The target is a DUF7143 domain-containing protein from the Pezizomycotina fungi, possibly just one domain of it.

Target sequence: MRFSSALLVAGATLISAAPIEDRQANPCFVVGSTALPKEVSDAAATLKSRVTCSATVKTIQGVPDVTEGAVSFSSINFEGKGTPLAFALDKFKTTEPLAQNDLKKFQAQLDVYTATEAGIRSVGGNFASIKVPKFFLAMQVSRIQTAQGNPPKAAGQQVDHLRDKVTKNAPREAKALLDQVATLAKTLK

Starting minibinder, 84 residues: MKKLFEKLEDVDKEILFKKYPKIEKKMVEIIKENPPFEEDAKEQLVDLMIENKLTSDFSLAFKFIDENYEEIKKELEEFKKKEQ

The site on the target combines a nonpolar loop, A35, L36 and P37, with helical surfaces rich in charge, including K38, E39, R121, K131 and the stretch from H161 to K168. The binder faces it with the end of helix 2, the following loop, and helices 3 and 4. All structures and outcomes here are computed, so read every change in binding as a prediction, not a measurement. Each design modifies the current lead, the best one so far.

What happens with E43D/Q44R in binder helix 3?

Result: This design is predicted to bind better than the start and becomes the current lead. Binder E43 forms salt bridges with target K131 and K168, while the shorter D43 keeps only the latter in this model. Binder Q44 rests against target E39, and R44 just grazes K38 and E39. A positive charge near E39 may help, but neither substitution is tested alone.

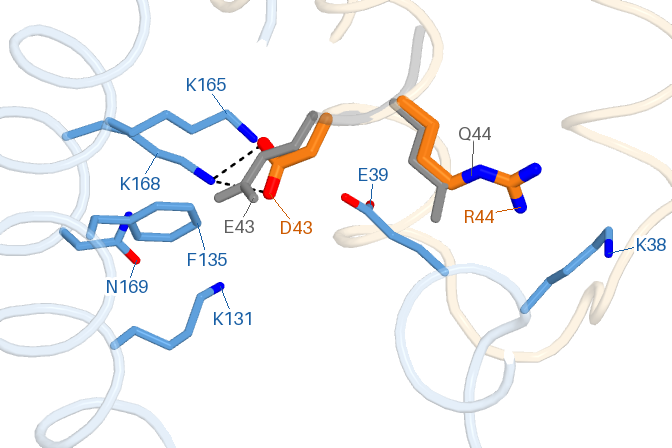
E43D/Q44R near target K38, E39, K131 and K168, with old side chains gray, new ones orange and target residues blue. These views use one predicted model apiece and draw its polar contacts as dashes; the description keeps to bonds found in a majority of the models.

How does F37Y, in the binder loop, fare?

Result: It is predicted to bind far worse than the current lead. Binder F37 lies against target A35, L36 and P37, whereas the tyrosine design cannot be placed reliably. Tyrosine adds only a hydroxyl, which suggests that this nonpolar patch poorly accommodates the extra polarity or length.

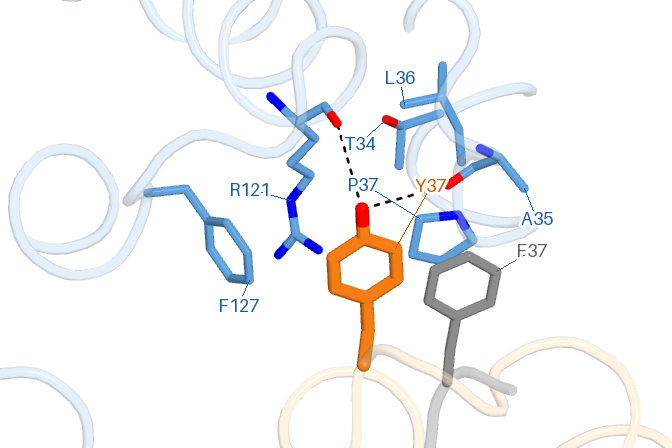
F37Y beside target A35, L36, P37, R121 and F127.

What about E33N/D40F/R44E/F58P, spread over binder helices 2 to 4?

Result: The combination is predicted to bind far worse, with no dependable bound structure. In the current lead, binder E33 touches target K38, D40 pairs with target R121, and F58 covers target H161, D164, K165 and K168. Losing that salt bridge, bringing an acid near target E39 and putting proline in a helix could all contribute.

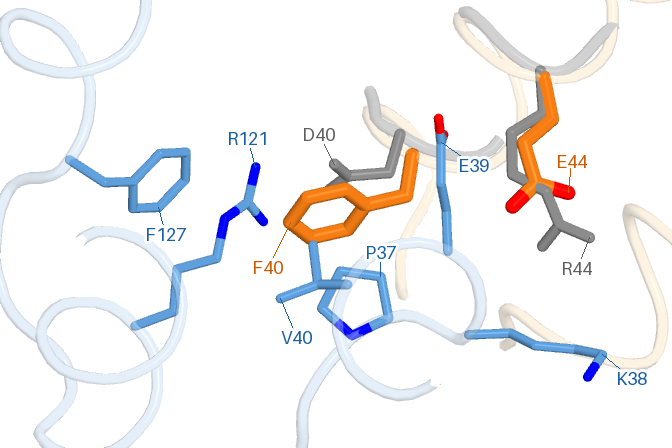
D40F and R44E overlaid on the earlier pose, near target P37, E39 and R121.

What does S59F do in binder helix 4?

Result: The design is predicted to bind better and becomes the current lead. Binder S59 has no consistent contact, but F59 lies against target D164, T167 and K168. The ring probably helps by covering the nonpolar parts of these polar side chains. Binder N34 also regains a hydrogen bond to the backbone of target K38.

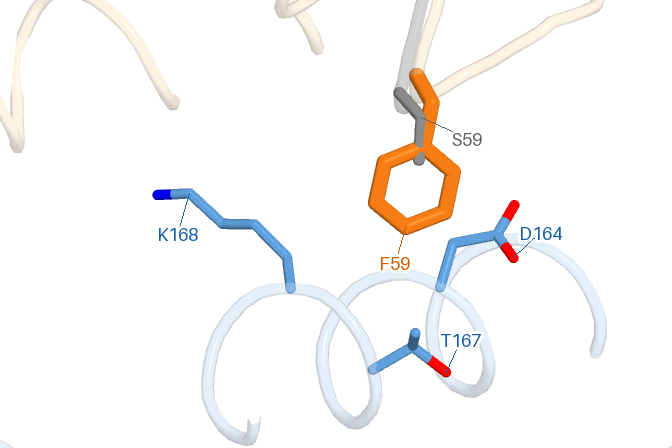
S59F with target D164, T167 and K168.

How does N34E/F37I/D40K/F59R compare with the current lead?

Result: It is predicted to bind far worse, and its placement is uncertain. The substitutions alter binder N34, which hydrogen-bonds to target K38 and E39, and remove the rings of F37 and F59. D40K also puts a positive charge where an acid pairs with target R121. Repulsion is plausible, although the effects cannot be separated.

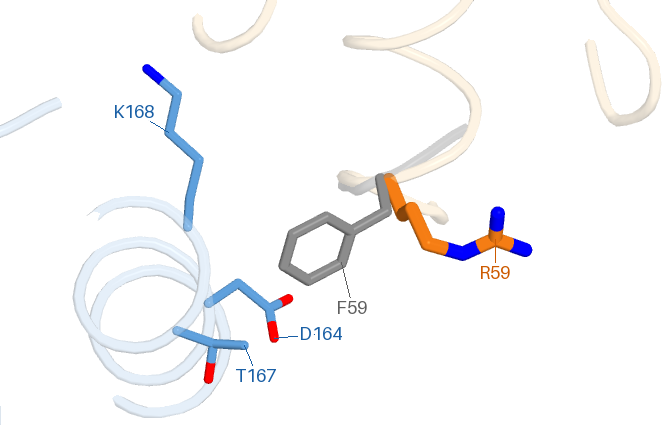
F59R overlaid on the earlier pose, beside target D164, T167 and K168.

What follows from F37M/D47L, in the binder loop and helix 3?

Result: Predicted binding is far worse, and no reliable complex emerges. Binder D47 hydrogen-bonds to target H161 and forms a salt bridge with K165, and leucine can do neither. Methionine meanwhile replaces a rigid ring against the target loop with a flexible chain. Either change could be responsible.

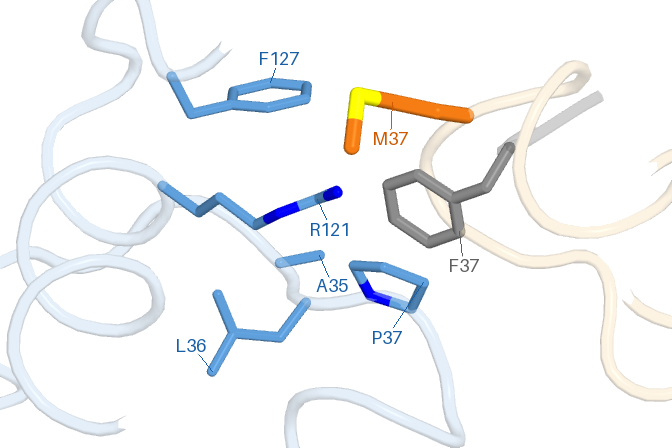
F37M overlaid on the earlier pose, near target A35, L36 and P37.

What is the effect of F17E/L60K/F79L/K80L, in binder helices 2 and 4?

Result: This design is predicted to bind better, and all four substitutions pass into the current lead. None of these positions touches the target consistently before or after, so contacts do not explain the gain. An effect on the binder's own fold or surface is possible.

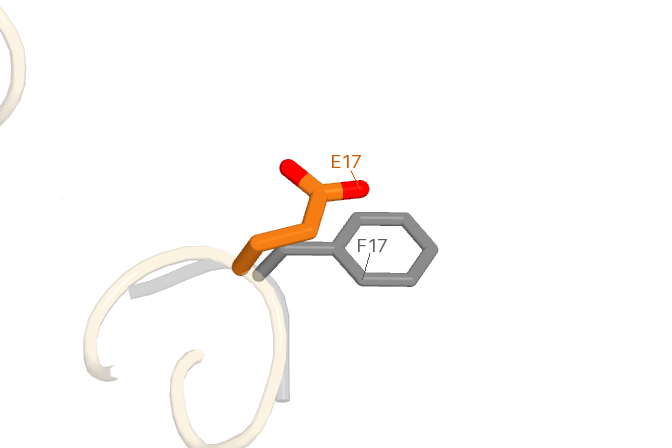
F17E, with no target residue near enough to be drawn.

What does F37I do alone?

Result: It is predicted to bind about as well as the current lead, which keeps F37. Binder I37 touches target F127 in place of A35, L36 and P37, and binder E39 gains a salt bridge with target K168. Another nonpolar side chain can apparently serve here, so F37I alone probably does not explain the loss with N34E/F37I/D40K/F59R.

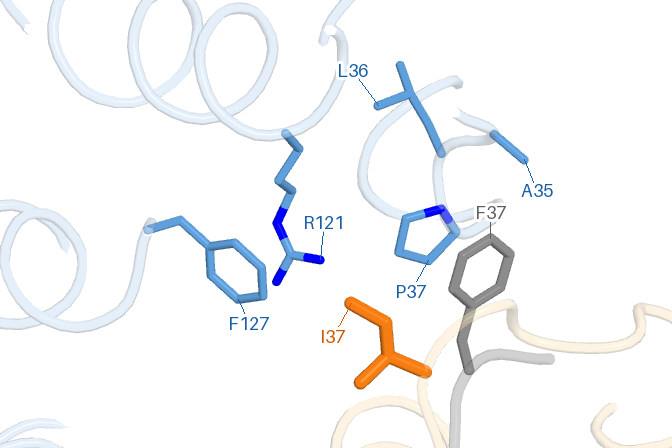
F37I among target A35, L36, P37 and F127.

How does the binder respond to F37Y/D43E/R44E/F59K?

Result: It is predicted to bind far worse, with no trustworthy placement. In the current lead, binder D43 now pairs with target K131 and K168, and R44 with target E39. R44E would turn that last attraction into repulsion, while F59K trades a ring for a positive charge beside target K168. F37Y, already very costly alone, might suffice to explain the loss.

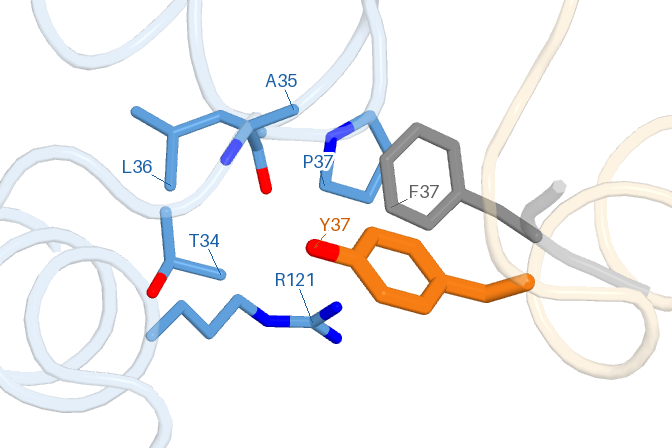
F37Y overlaid on the earlier pose, beside target A35, L36, P37 and R121.

Where does E33H/I50L/F58V/F59Y leave the design?

Result: It is predicted to bind far worse. Binder H33 still touches target K38, but L50 only brushes target D164, where I50 rests on H161. Binder V58 keeps target D164 and K168 and loses H161 and K165. Binder Y59 leaves target D164 and K168, touching T167 and P171 and hydrogen-bonding to the T167 backbone.

Nearby, binder D47 lies against target H161 and K165 but loses its hydrogen bond to H161, while binder D43 gains a backbone hydrogen bond with target K168. A poorer fit around target H161 may outweigh the new contacts, though no substitution is isolated.

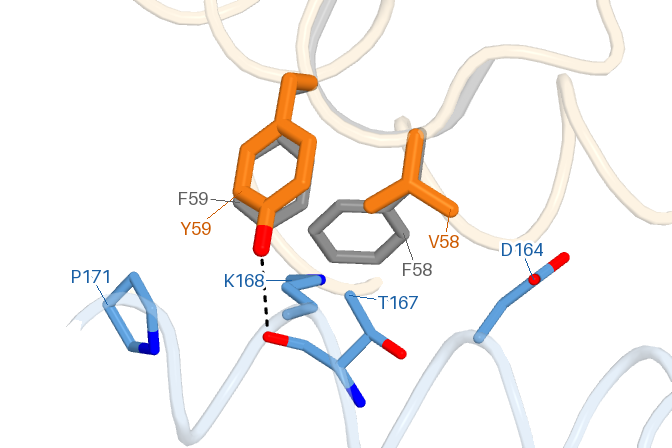
F58V and F59Y near target D164, T167, K168 and P171, with the old binder overlaid on the new pose.

What comes of D47H/I50H in binder helix 3?

Result: The pair is predicted to bind far worse, leaving the bound arrangement unresolved. Both original residues contact target H161, and D47 also pairs with target K165. Histidine, usually neutral, is a poor stand-in for an acid, and the new rings may crowd H161.

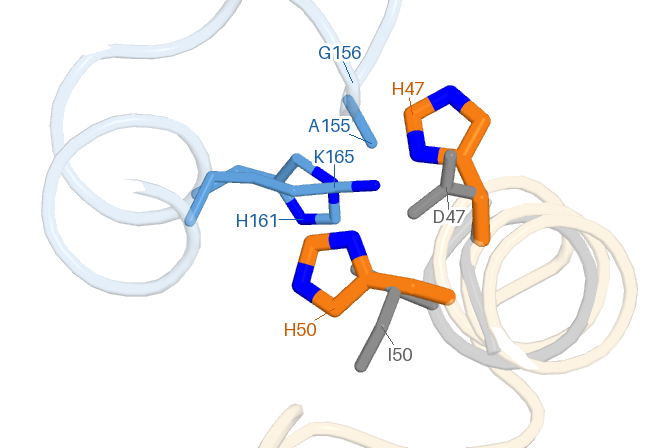
D47H/I50H overlaid on the earlier pose, near target H161 and K165.

How does F37V/F59R perform?

Result: Predicted binding is far worse, and the model offers no convincing complex. Valine has less surface than binder F37 to lay against the target loop, and arginine at binder position 59 may repel target K168. Every design with a positive residue at 59 fares badly, but each carries other substitutions too.

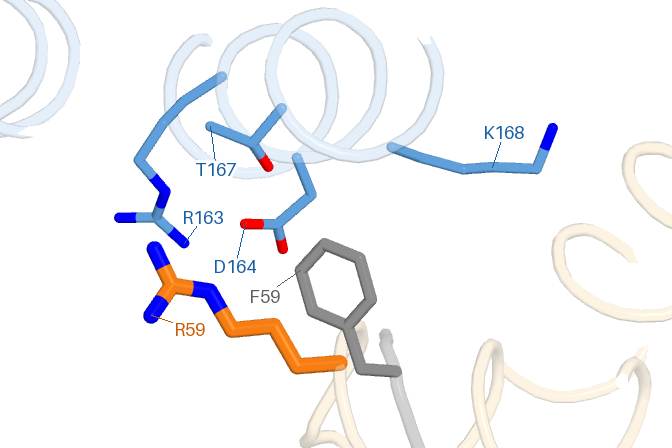
F59R with target R163, D164, T167 and K168.

What happens with F37L/D47N/F58H/F62Q?

Result: This design is predicted to bind far worse and cannot be positioned with confidence. D47N removes the charge that pairs with target K165. Binder F58 and F62, both against target K168, become more polar, and position 37 loses its ring. Charge pairing and nonpolar packing probably suffer together.

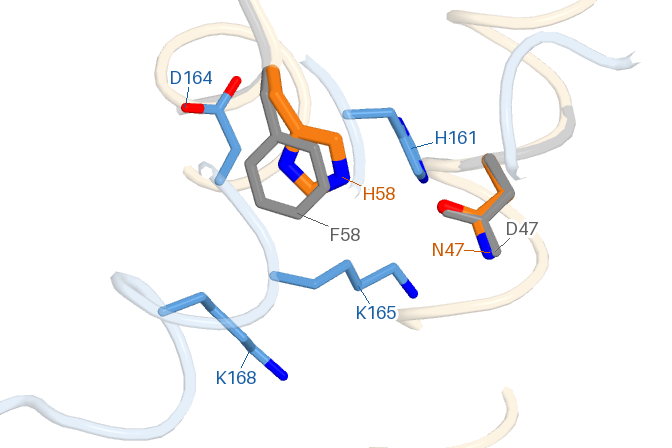
F58H and D47N overlaid on the earlier pose, beside target H161, D164, K165 and K168.

What does F62I change in binder helix 4?

Result: The design is predicted to bind worse, so F62 stays. Both side chains touch target K168, so the contacts alone do not explain the difference. A flat ring may cover the lysine's hydrocarbon stem better than branched isoleucine does.

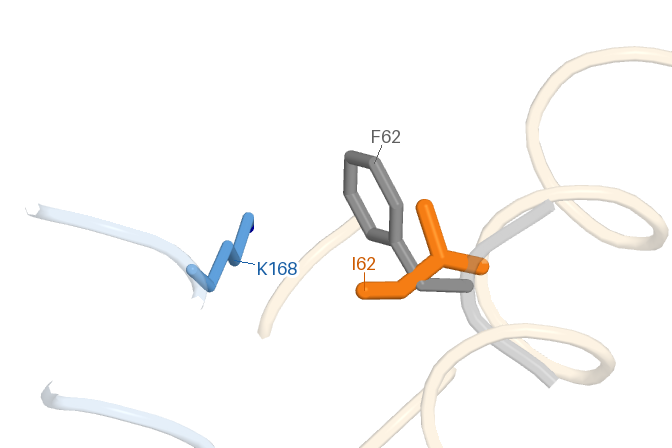
F62I next to target K168.

How does E51R/F62L, in binder helices 3 and 4, compare?

Result: It is predicted to bind far worse than the current lead, with no reliable placement. Binder E51 only skims target A155 and G156, but arginine adds positive charge facing a site already rich in it. Leucine removes the ring against target K168. The share of each substitution is unknown.

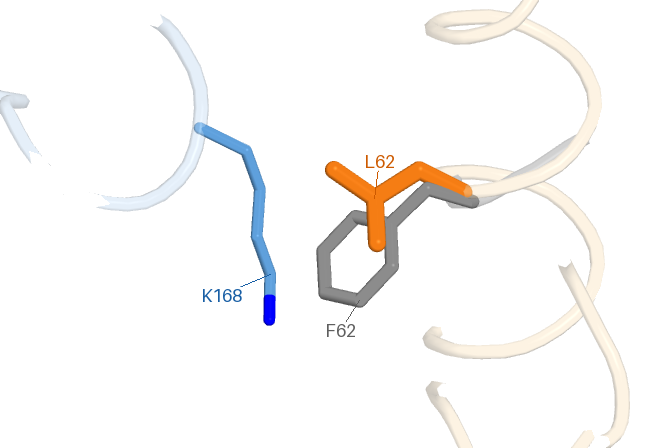
F62L overlaid on the earlier pose, next to target K168.

The best design overall is F17E/E43D/Q44R/S59F/L60K/F79L/K80L. It is predicted to bind far better than the start, and its interface is modelled with confidence.

Final sequence: MKKLFEKLEDVDKEILEKKYPKIEKKMVEIIKENPPFEEDAKDRLVDLMIENKLTSDFFKAFKFIDENYEEIKKELEELLKKEQ

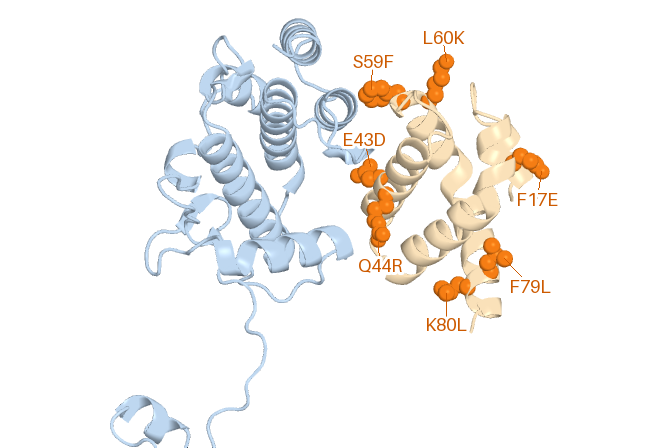
The final complex, with the target pale blue, the binder pale orange and side chains that differ from the start as orange spheres.

For this target, the predictions favor phenylalanines at binder positions 58, 59 and 62, covering the target helix from H161 to K168. Single substitutions support F59 and F62, while the case for F58 rests on contacts and combined changes. Binder position 37 suits a nonpolar side chain, either phenylalanine or isoleucine.

Around this packing, the favored design matches charges: binder D40 with target R121, D43 with target K131 and K168, D47 with target K165, and R44 with target E39. Binder E33 and N34 meet target K38, and binder D47 and I50 meet target H161.

The predictions argue directly against tyrosine at binder position 37 and isoleucine at 62. Less directly, through combined substitutions, they discourage a positive charge at 59, an acid at 44, losing the acids at 40 and 47, and giving up the phenylalanine at 58.